# Fitting a nanobody to a helix and a strand of PleD

How does a protein grip a surface where greasy side chains lie among polar ones, next to a stretch of backbone that offers hydrogen bonds? It must cover the nonpolar patches while leaving polar groups with partners or access to water. That is the problem posed by this site on the response regulator PleD from Planctomycetia, and our binder is a nanobody. All structures and binding effects here are computed, and only experiments could confirm them.

Target sequence, possibly a single domain: MHFEPTVLVVEDDDAIRHGTAMRLNFNGYKVLTANDGEQGTQLAGQHFPDLILMDIRMPRMDGLTALSLLQQDPRTKDIPVIMISASPGDQEKSLECGAKFFLTKPVPNGSMMAAIESALSVPQI

Starting nanobody: QVQLVESGGRLVQTGGSLRLSCAASGDTLSNYIVGWFRQAPGKEREFVAAIIWSIGYAYYADSVAGRFTISRDNAKNTVALQMNSLKPEDTAIYYCAAHDESSPDFDFDYWGQGTQVTVSS

The two are predicted to dock like this:
């Protein structure tokens, strides 16, 4: 039996969102896509993905706001979130808000895949 | 609902070139990601190339990068795959497939029947 984890990609840039989705899909992940934080939190609450890749700077609802909403909801608070930003200065805030990892753009494919594998492999107590 | 038909597959010699075409009907491809996949006998279907129609970005599997080129023709509502420097490993049935960009569920839901490419030694 193959485990096919579901990854939700939240990204407002069409090329980045779809390119990321294709790369994940071709590496064995089922993928959902959202174009802002509001759609991202909605899809997380409807589909319960195994992991979320979340860009910070998006129109309407940014990624940090979306992370906060996910953390407040008992149905989604345990979903690991990897935050992605062009600004390394966003790292401390992201981790303080509950992100599992933080990646600085541009994110090489190998680094993205390694972070996802690590986030999905969190040890159980 | 988009319907896809591939054409252009045939027997070619190693080192040769071949151009595949995917014609769409029932919808325009302007809101789709269109891809090529292939399946060799006894193997799983694998990704070859894809293009995001709206913005023209193309993506390629490592095994074909630099040898294959995917392109779109808006007037003909077609996607083409130009295959150069063909190797026996490229022998497969090639499928055209499409994903509707408006769907949050990323999946290639629409598939053609496939066209056979055979590369002889």
């Amino acid at each position: 039996m193959h485990f096919e984890p579901t990854v939700l990609v939240v990204e407002d840039d069409d090329a980045i969102r779809h390119g990321t989705a294709m790369r994940l899909n071709f590496n064995g992940y089922k993928v959902l896509t959202a174009n802002d934080g509001e759609q991202g939190t909605q899809l997380a609450g409807q589909h319960f993905p195994d992991l979320i890749l979340m860009d910070i700077r998006m129109p309407r609802m940014d990624g940090l706001t979306a992370l906060s909403l996910l953390q407040q909801d008992p149905r989604t608070k345990d979903i690991p979130v990897i935050m992605i930003s062009a600004s390394p200065g966003d790292q401390e805030k992201s981790l303080e808000c509950g992100a599992k990892f933080f990646l600085t753009k541009p994110v090489p494919n190998g680094s993205m895949m390694a972070a996802i594998e690590s986030a999905l492999s969190v040890p159980q107590i | 609902q988009v319907q896809l038909v591939e054409s252009g597959g045939r027997l070619v010699q190693t080192g040769g070139s071949l151009r595949l075409s995917c014609a769409a009907s029932g919808d325009t491809l302007s809101n789709y990601i269109v891809g090529w996949f292939r399946q060799a006998p006894g193997k799983e279907r694998e990704f070859v190339a894809a293009i995001i129609w709206s913005i023209g970005y193309a993506y390629y599997a490592d095994s074909v990068a630099g040898r294959f080129t995917i392109s779109r023709d808006n007037a003909k509502n077609t996607v083409a795959l130009q295959m150069n420097s063909l190797k026996p490993e490229d022998t497969a049935i090639y499928y055209c497939a499409a994903h509707d960009e408006s769907s949050p569920d990323f999946d290639f839901d629409y598939w053609g029947q496939g066209t056979q490419v055979t590369v002889s030694s």

Numbering runs sequentially along each chain, not by an antibody scheme. On the target, one helix presents D14, A15, H18, G19, A21, M22, N25 and F26, a strand supplies V31, L32 and T33, and another helix adds L43 and H47. Every mutation is in the nanobody, mostly in its binding loops, CDR1 to CDR3. Each step is compared with the running best, initially the starting design.

## Step 1: P104V, F106L and F108Y

What happens when P104V, F106L and F108Y arrive together in CDR3?

Result: The variant is predicted to bind more weakly and is dropped. Originally, P104 and F106 make backbone hydrogen bonds with the target's T33 and V31, while F108 rests against its F26. The variant cannot be placed reliably, so no single mutation can be blamed.

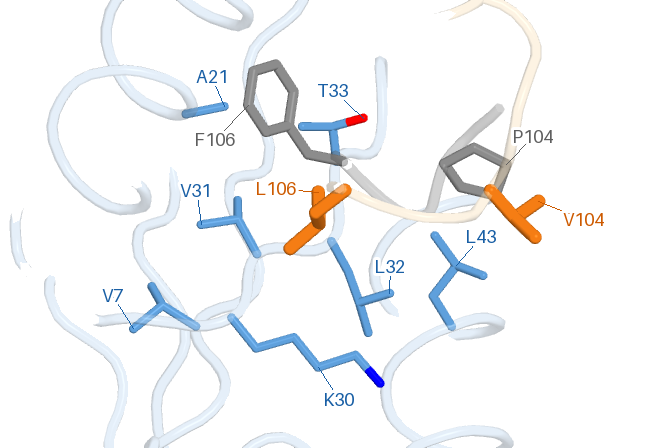
F106L and P104V, overlaid on the earlier pose near target A21, V31, T33 and L43, with old side chains gray, new ones orange and target residues blue. Here and below, any dashes link polar atoms that lie close in one sampled model; the text goes by what most predictions agree on, which may be fewer bonds.

## Step 2: E101L, S102N and F106L

How does CDR3 respond to E101L, S102N and F106L?

Result: This is a predicted loss, and the starting design stays. E101 lies against the target's H18, near the like charge of D14, and S102 has no lasting contact. Leucine removes that charge, but F106L also takes a ring away from target A21, M22, N25 and V31. With no dependable pose, the cause remains open.

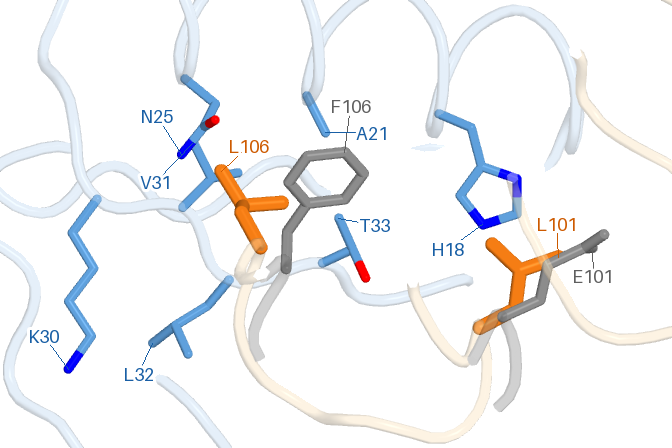
F106L and E101L, overlaid on the earlier pose near target H18, A21, N25 and V31.

## Step 3: E101D

What does E101D do, keeping the charge on a shorter side chain?

Result: It is expected to reduce affinity and is discarded. Aspartate may reach the target's H18 less well while still being repelled by D14, though the new pose is too uncertain to tell.

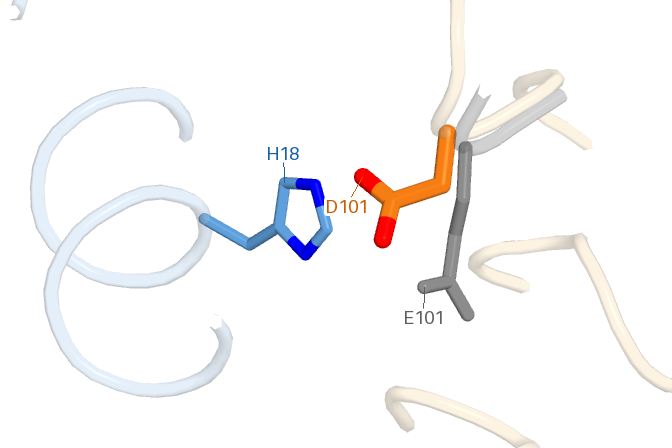
E101D, overlaid on the earlier pose beside target H18.

## Step 4: I55R

How does a positive charge in CDR2, I55R, fare?

Result: The mutant is predicted to bind worse, so I55 stays. Isoleucine makes a nonpolar contact with the target's A15. Arginine might seem a natural partner for neighboring D14, but no reliable pose emerges to support that pairing.

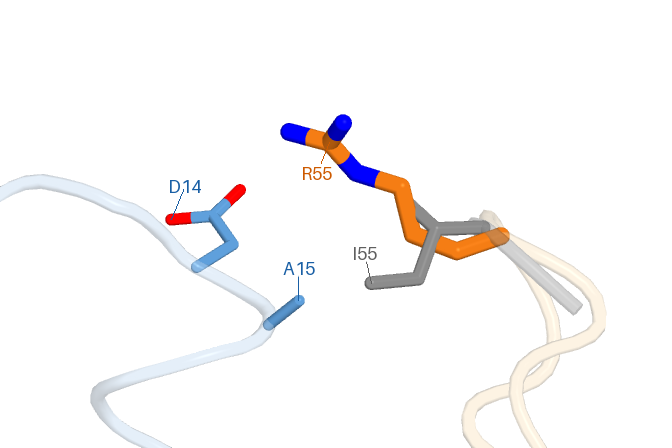
I55R, overlaid on the earlier pose beside target D14 and A15.

## Step 5: F108Y

What difference does one hydroxyl make, with F108Y alone in CDR3?

Result: It is predicted to impair binding and is not kept. F108 meets the target's F26, as do framework residues F37 and F47. A hydroxyl may be costly to bury in this aromatic cluster, although the variant's placement is uncertain.

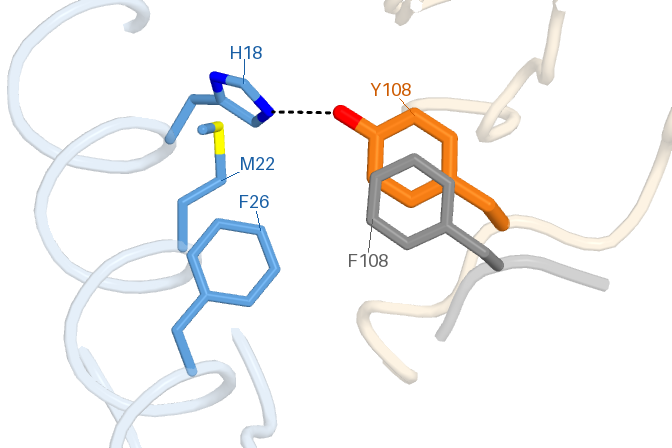
F108Y with target H18, M22 and F26.

## Step 6: I33V

What follows from trimming a methyl group in CDR1 with I33V?

Result: Predicted binding is essentially unchanged, and the running best stands. Isoleucine touches the target's H18 and M22, whereas valine reaches only H18. The nanobody's F106 gains contact with H18, which may compensate.

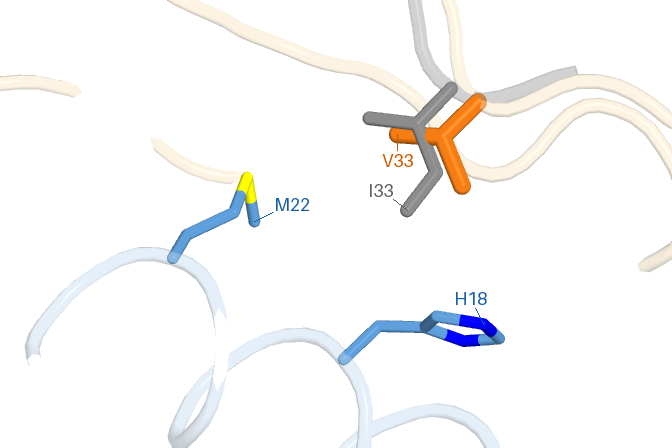
I33V with target H18 and M22.

## Step 7: I33R

And what about a long, charged side chain there, I33R?

Result: This one is predicted to bind more weakly and is set aside. No trustworthy pose is available, but the space against target H18 and M22 plausibly suits a hydrocarbon better than a charge that needs water.

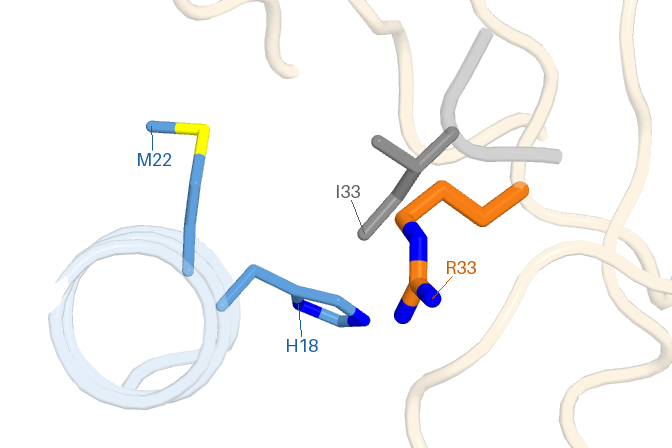
I33R with target H18 and M22.

## Step 8: F108L

What if CDR3 exchanges a ring for a branched hydrocarbon, F108L?

Result: The exchange is expected to reduce affinity, so F108 remains. Its new contacts cannot be assigned. Since tyrosine also fares worse, the patch at target F26 may prefer a ring that is both flat and wholly nonpolar.

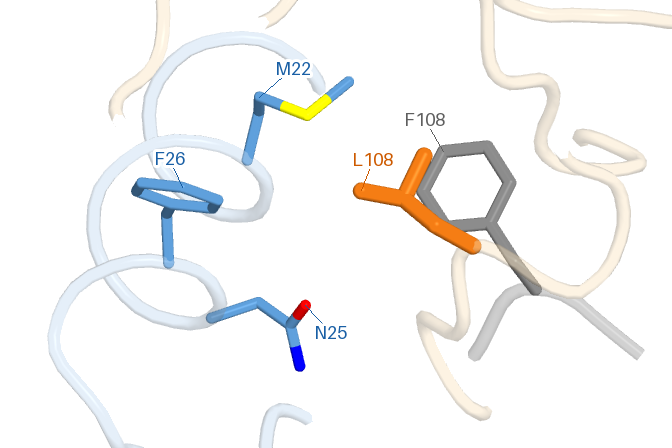
F108L with target M22, N25 and F26.

## Step 9: I33V, D105Y and F106L

How does I33V in CDR1 combine with D105Y and F106L in CDR3?

Result: Predicted affinity stays about level, and the variant is not adopted. V33 only grazes the target's H18. L106 keeps the backbone hydrogen bond to V31 but no longer nestles against that residue. Y105 retains the contact with L32, adds K30 and hydrogen-bonds to H47. Meanwhile, the nanobody's E101 leaves D14 and hydrogen-bonds to H18. Gains and losses may cancel.

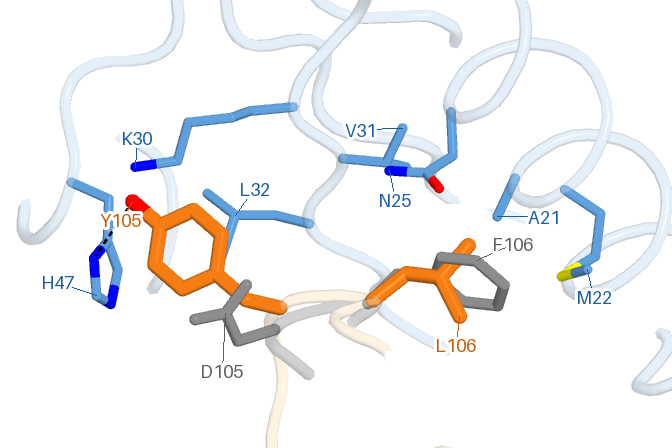
F106L and D105Y with target A21, M22, K30, V31, L32 and H47.

## Step 10: A50L, Y57L and Y59K

What comes of reworking CDR2 with A50L, Y57L and Y59K?

Result: The trio is predicted to bind worse and is dropped. Beforehand, A50 touches the target's M22, Y57 touches A15, and Y59 covers G19 and M22 while hydrogen-bonding to the A15 backbone. Crowding or the loss of rings could matter, but the variant has no dependable pose.

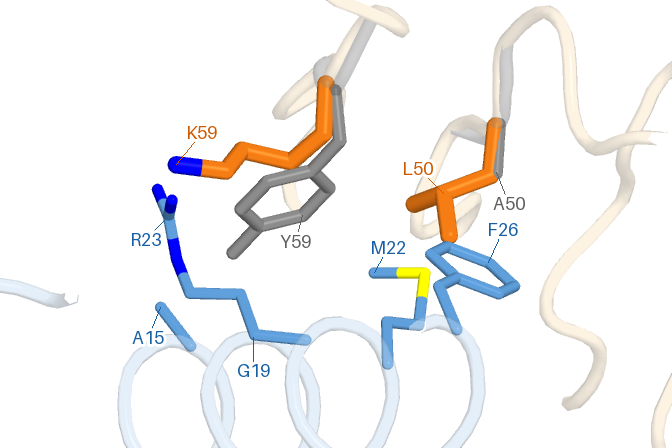
Y59K and A50L, overlaid on the earlier pose near target A15, G19 and M22.

## Step 11: P104Y

What happens when a CDR3 proline becomes tyrosine, P104Y?

Result: It is predicted to bind more tightly and becomes the running best. Y104 preserves proline's hydrogen bonds to target T33 and its contact with L43. It also reaches L32 and H47, hydrogen-bonding to the latter. A ring with a polar tip seems to suit this mixed surface.

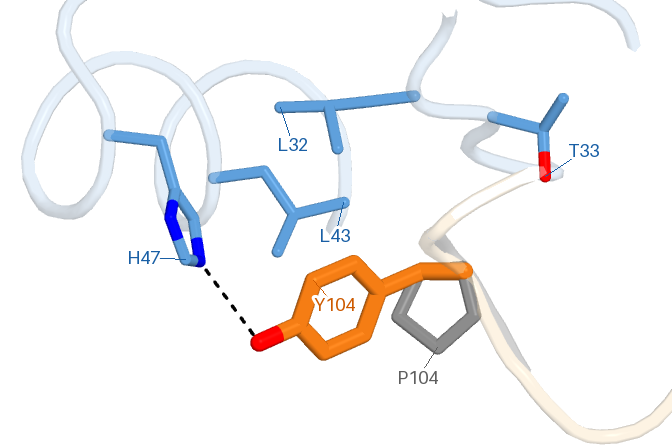
P104Y with target L32, T33, L43 and H47.

## Step 12: Y57H, D105W and F108I

With Y104 in place, what do Y57H in CDR2 and D105W and F108I in CDR3 bring?

Result: A large predicted loss leaves the running best as it is. Y57 lies against the target's A15 and D105 against L32, while F108 has no persistent contact in this background. The variant cannot be positioned reliably, so the contacts do not explain the drop.

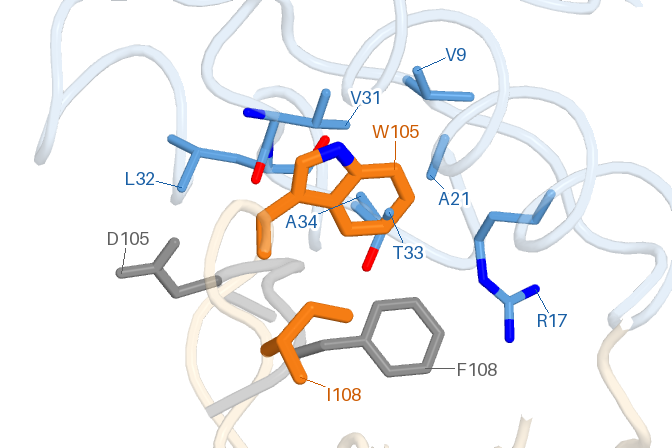
D105W and F108I, overlaid on the earlier pose near target A21, V31, L32 and T33.

## Step 13: I33L

Does it matter where a CDR1 side chain branches, as in I33L?

Result: The mutation is expected to enhance affinity greatly and is carried forward. In the Y104 background, I33 touches only the target's H18, but L33 touches M22 too. Leucine has the same atoms and branches farther from the backbone, which probably fits this space better.

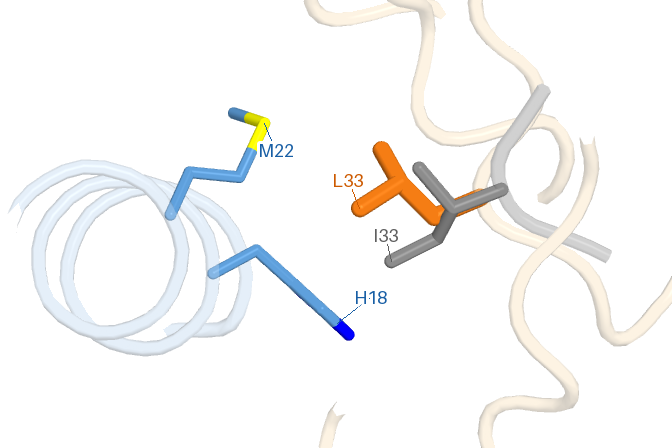
I33L with target H18 and M22.

## Step 14: A58T, Y104P and D105E

What if A58T in CDR2 and D105E in CDR3 accompany a return to proline, Y104P?

Result: The combination is predicted to improve binding and becomes the running best, retaining L33. Proline gives up target L32, H47 and a hydrogen bond to T33, but keeps the backbone pairing with T33 and the L43 contact. E105 touches L32 as aspartate did, and position 58 has no regular contact before or after. The contacts do not account for this gain, and no mutation can take individual credit.

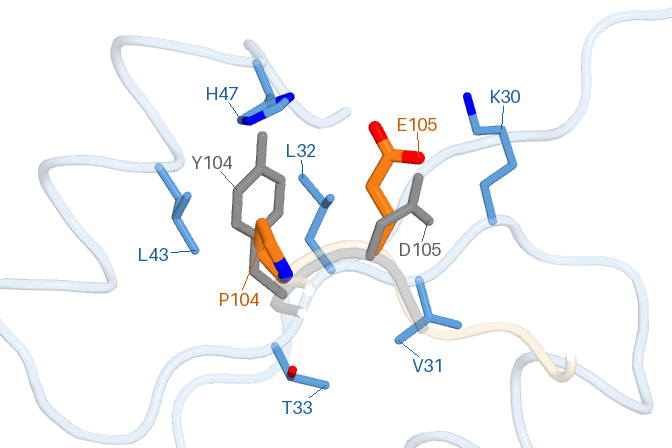
Y104P and D105E with target K30, L32, T33, L43 and H47.

## Step 15: Y59H

How does a smaller ring in CDR2, Y59H, compare?

Result: It is predicted to bind far more weakly, so Y59 stays. Histidine still touches the target's M22 but loses G19 and the hydrogen bond to the A15 backbone. It is probably too short to span the helix as tyrosine does.

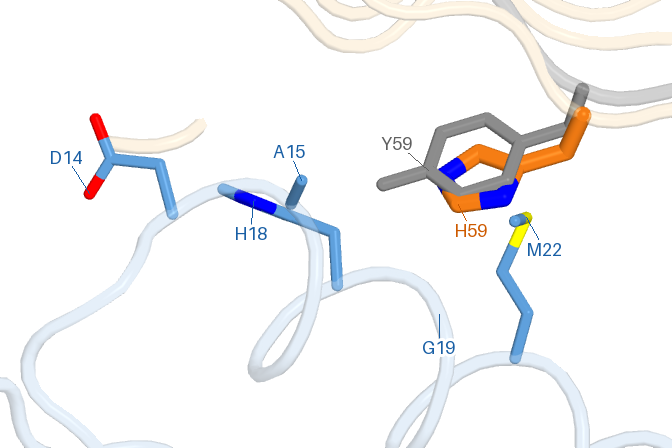
Y59H with target A15, H18, G19 and M22.

## Step 16: E101Q, P104N and F106L

What is the joint effect of E101Q, P104N and F106L in CDR3?

Result: They are predicted to impair binding severely and are discarded. Q101 still touches the target's H18, and N104 adds hydrogen bonds to T33. However, L106 no longer lies against H18 or V31, though its backbone bond survives, and the nanobody's F108 loses M22 and F26. Lost nonpolar contact may outweigh the added bonds, but F106L is never tested alone.

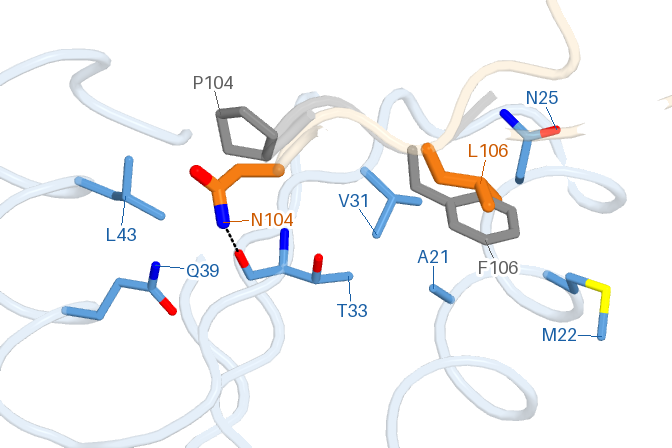
F106L and P104N with target A21, M22, V31, T33 and L43.

## Step 17: L33I, S103D and D107S

What does L33I in CDR1 do alongside S103D and D107S in CDR3?

Result: The variant is predicted to bind worse and is not kept. Position 33 and framework F47 both lose the target's M22, although E101 gains a hydrogen bond to H18. Faint contacts from S103 to target T33 and from D107 to N25 also disappear. This agrees with step 13, though the other mutations may contribute.

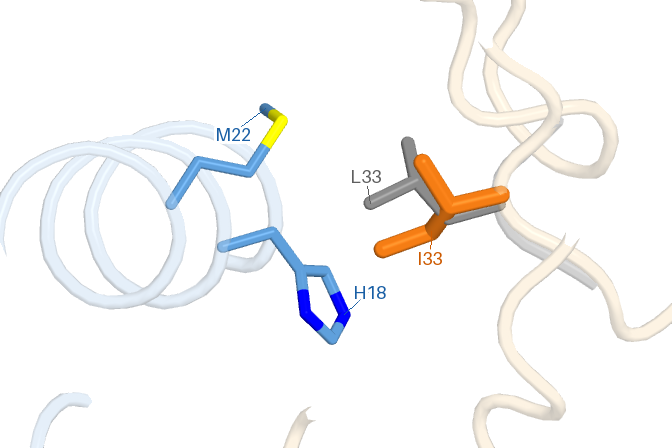
L33I with target H18 and M22.

## What this target wants from a binder

The overall best comes from step 14 and differs from the start by I33L, A58T and D105E. It has a confidently modelled interface and is predicted to bind far more tightly than the starting design.

Final nanobody: QVQLVESGGRLVQTGGSLRLSCAASGDTLSNYLVGWFRQAPGKEREFVAAIIWSIGYTYYADSVAGRFTISRDNAKNTVALQMNSLKPEDTAIYYCAAHDESSPEFDFDYWGQGTQVTVSS

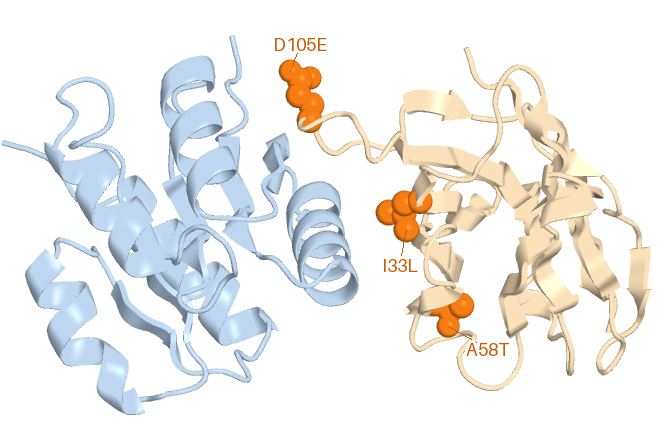
The whole final complex, with the target pale blue, the nanobody pale orange and side chains that differ from the start as orange spheres.

The predictions favor close nonpolar cover of the target's helix. Target M22 is the hub, surrounded by the nanobody's L33, F47, A50, Y59, F106 and F108. The clearest preferences are leucine at 33, bridging H18 and M22, and tyrosine at 59, reaching the A15 backbone. Phenylalanine is favored at 108, joining F37 and F47 around target F26.

Along the target's strand, the models favor backbone pairing of nanobody positions 104 and 106 with T33 and V31. Proline and tyrosine both serve at 104, and glutamate at 105 has support only in combination. Phenylalanine is the safer choice at 106, since leucine appears only in level or weaker predictions.

The predictions argue against arginine at 33 or 55, histidine at 59, aspartate at 101, and tyrosine or leucine at 108. They also caution against trading nonpolar cover of target M22 for extra hydrogen bonds.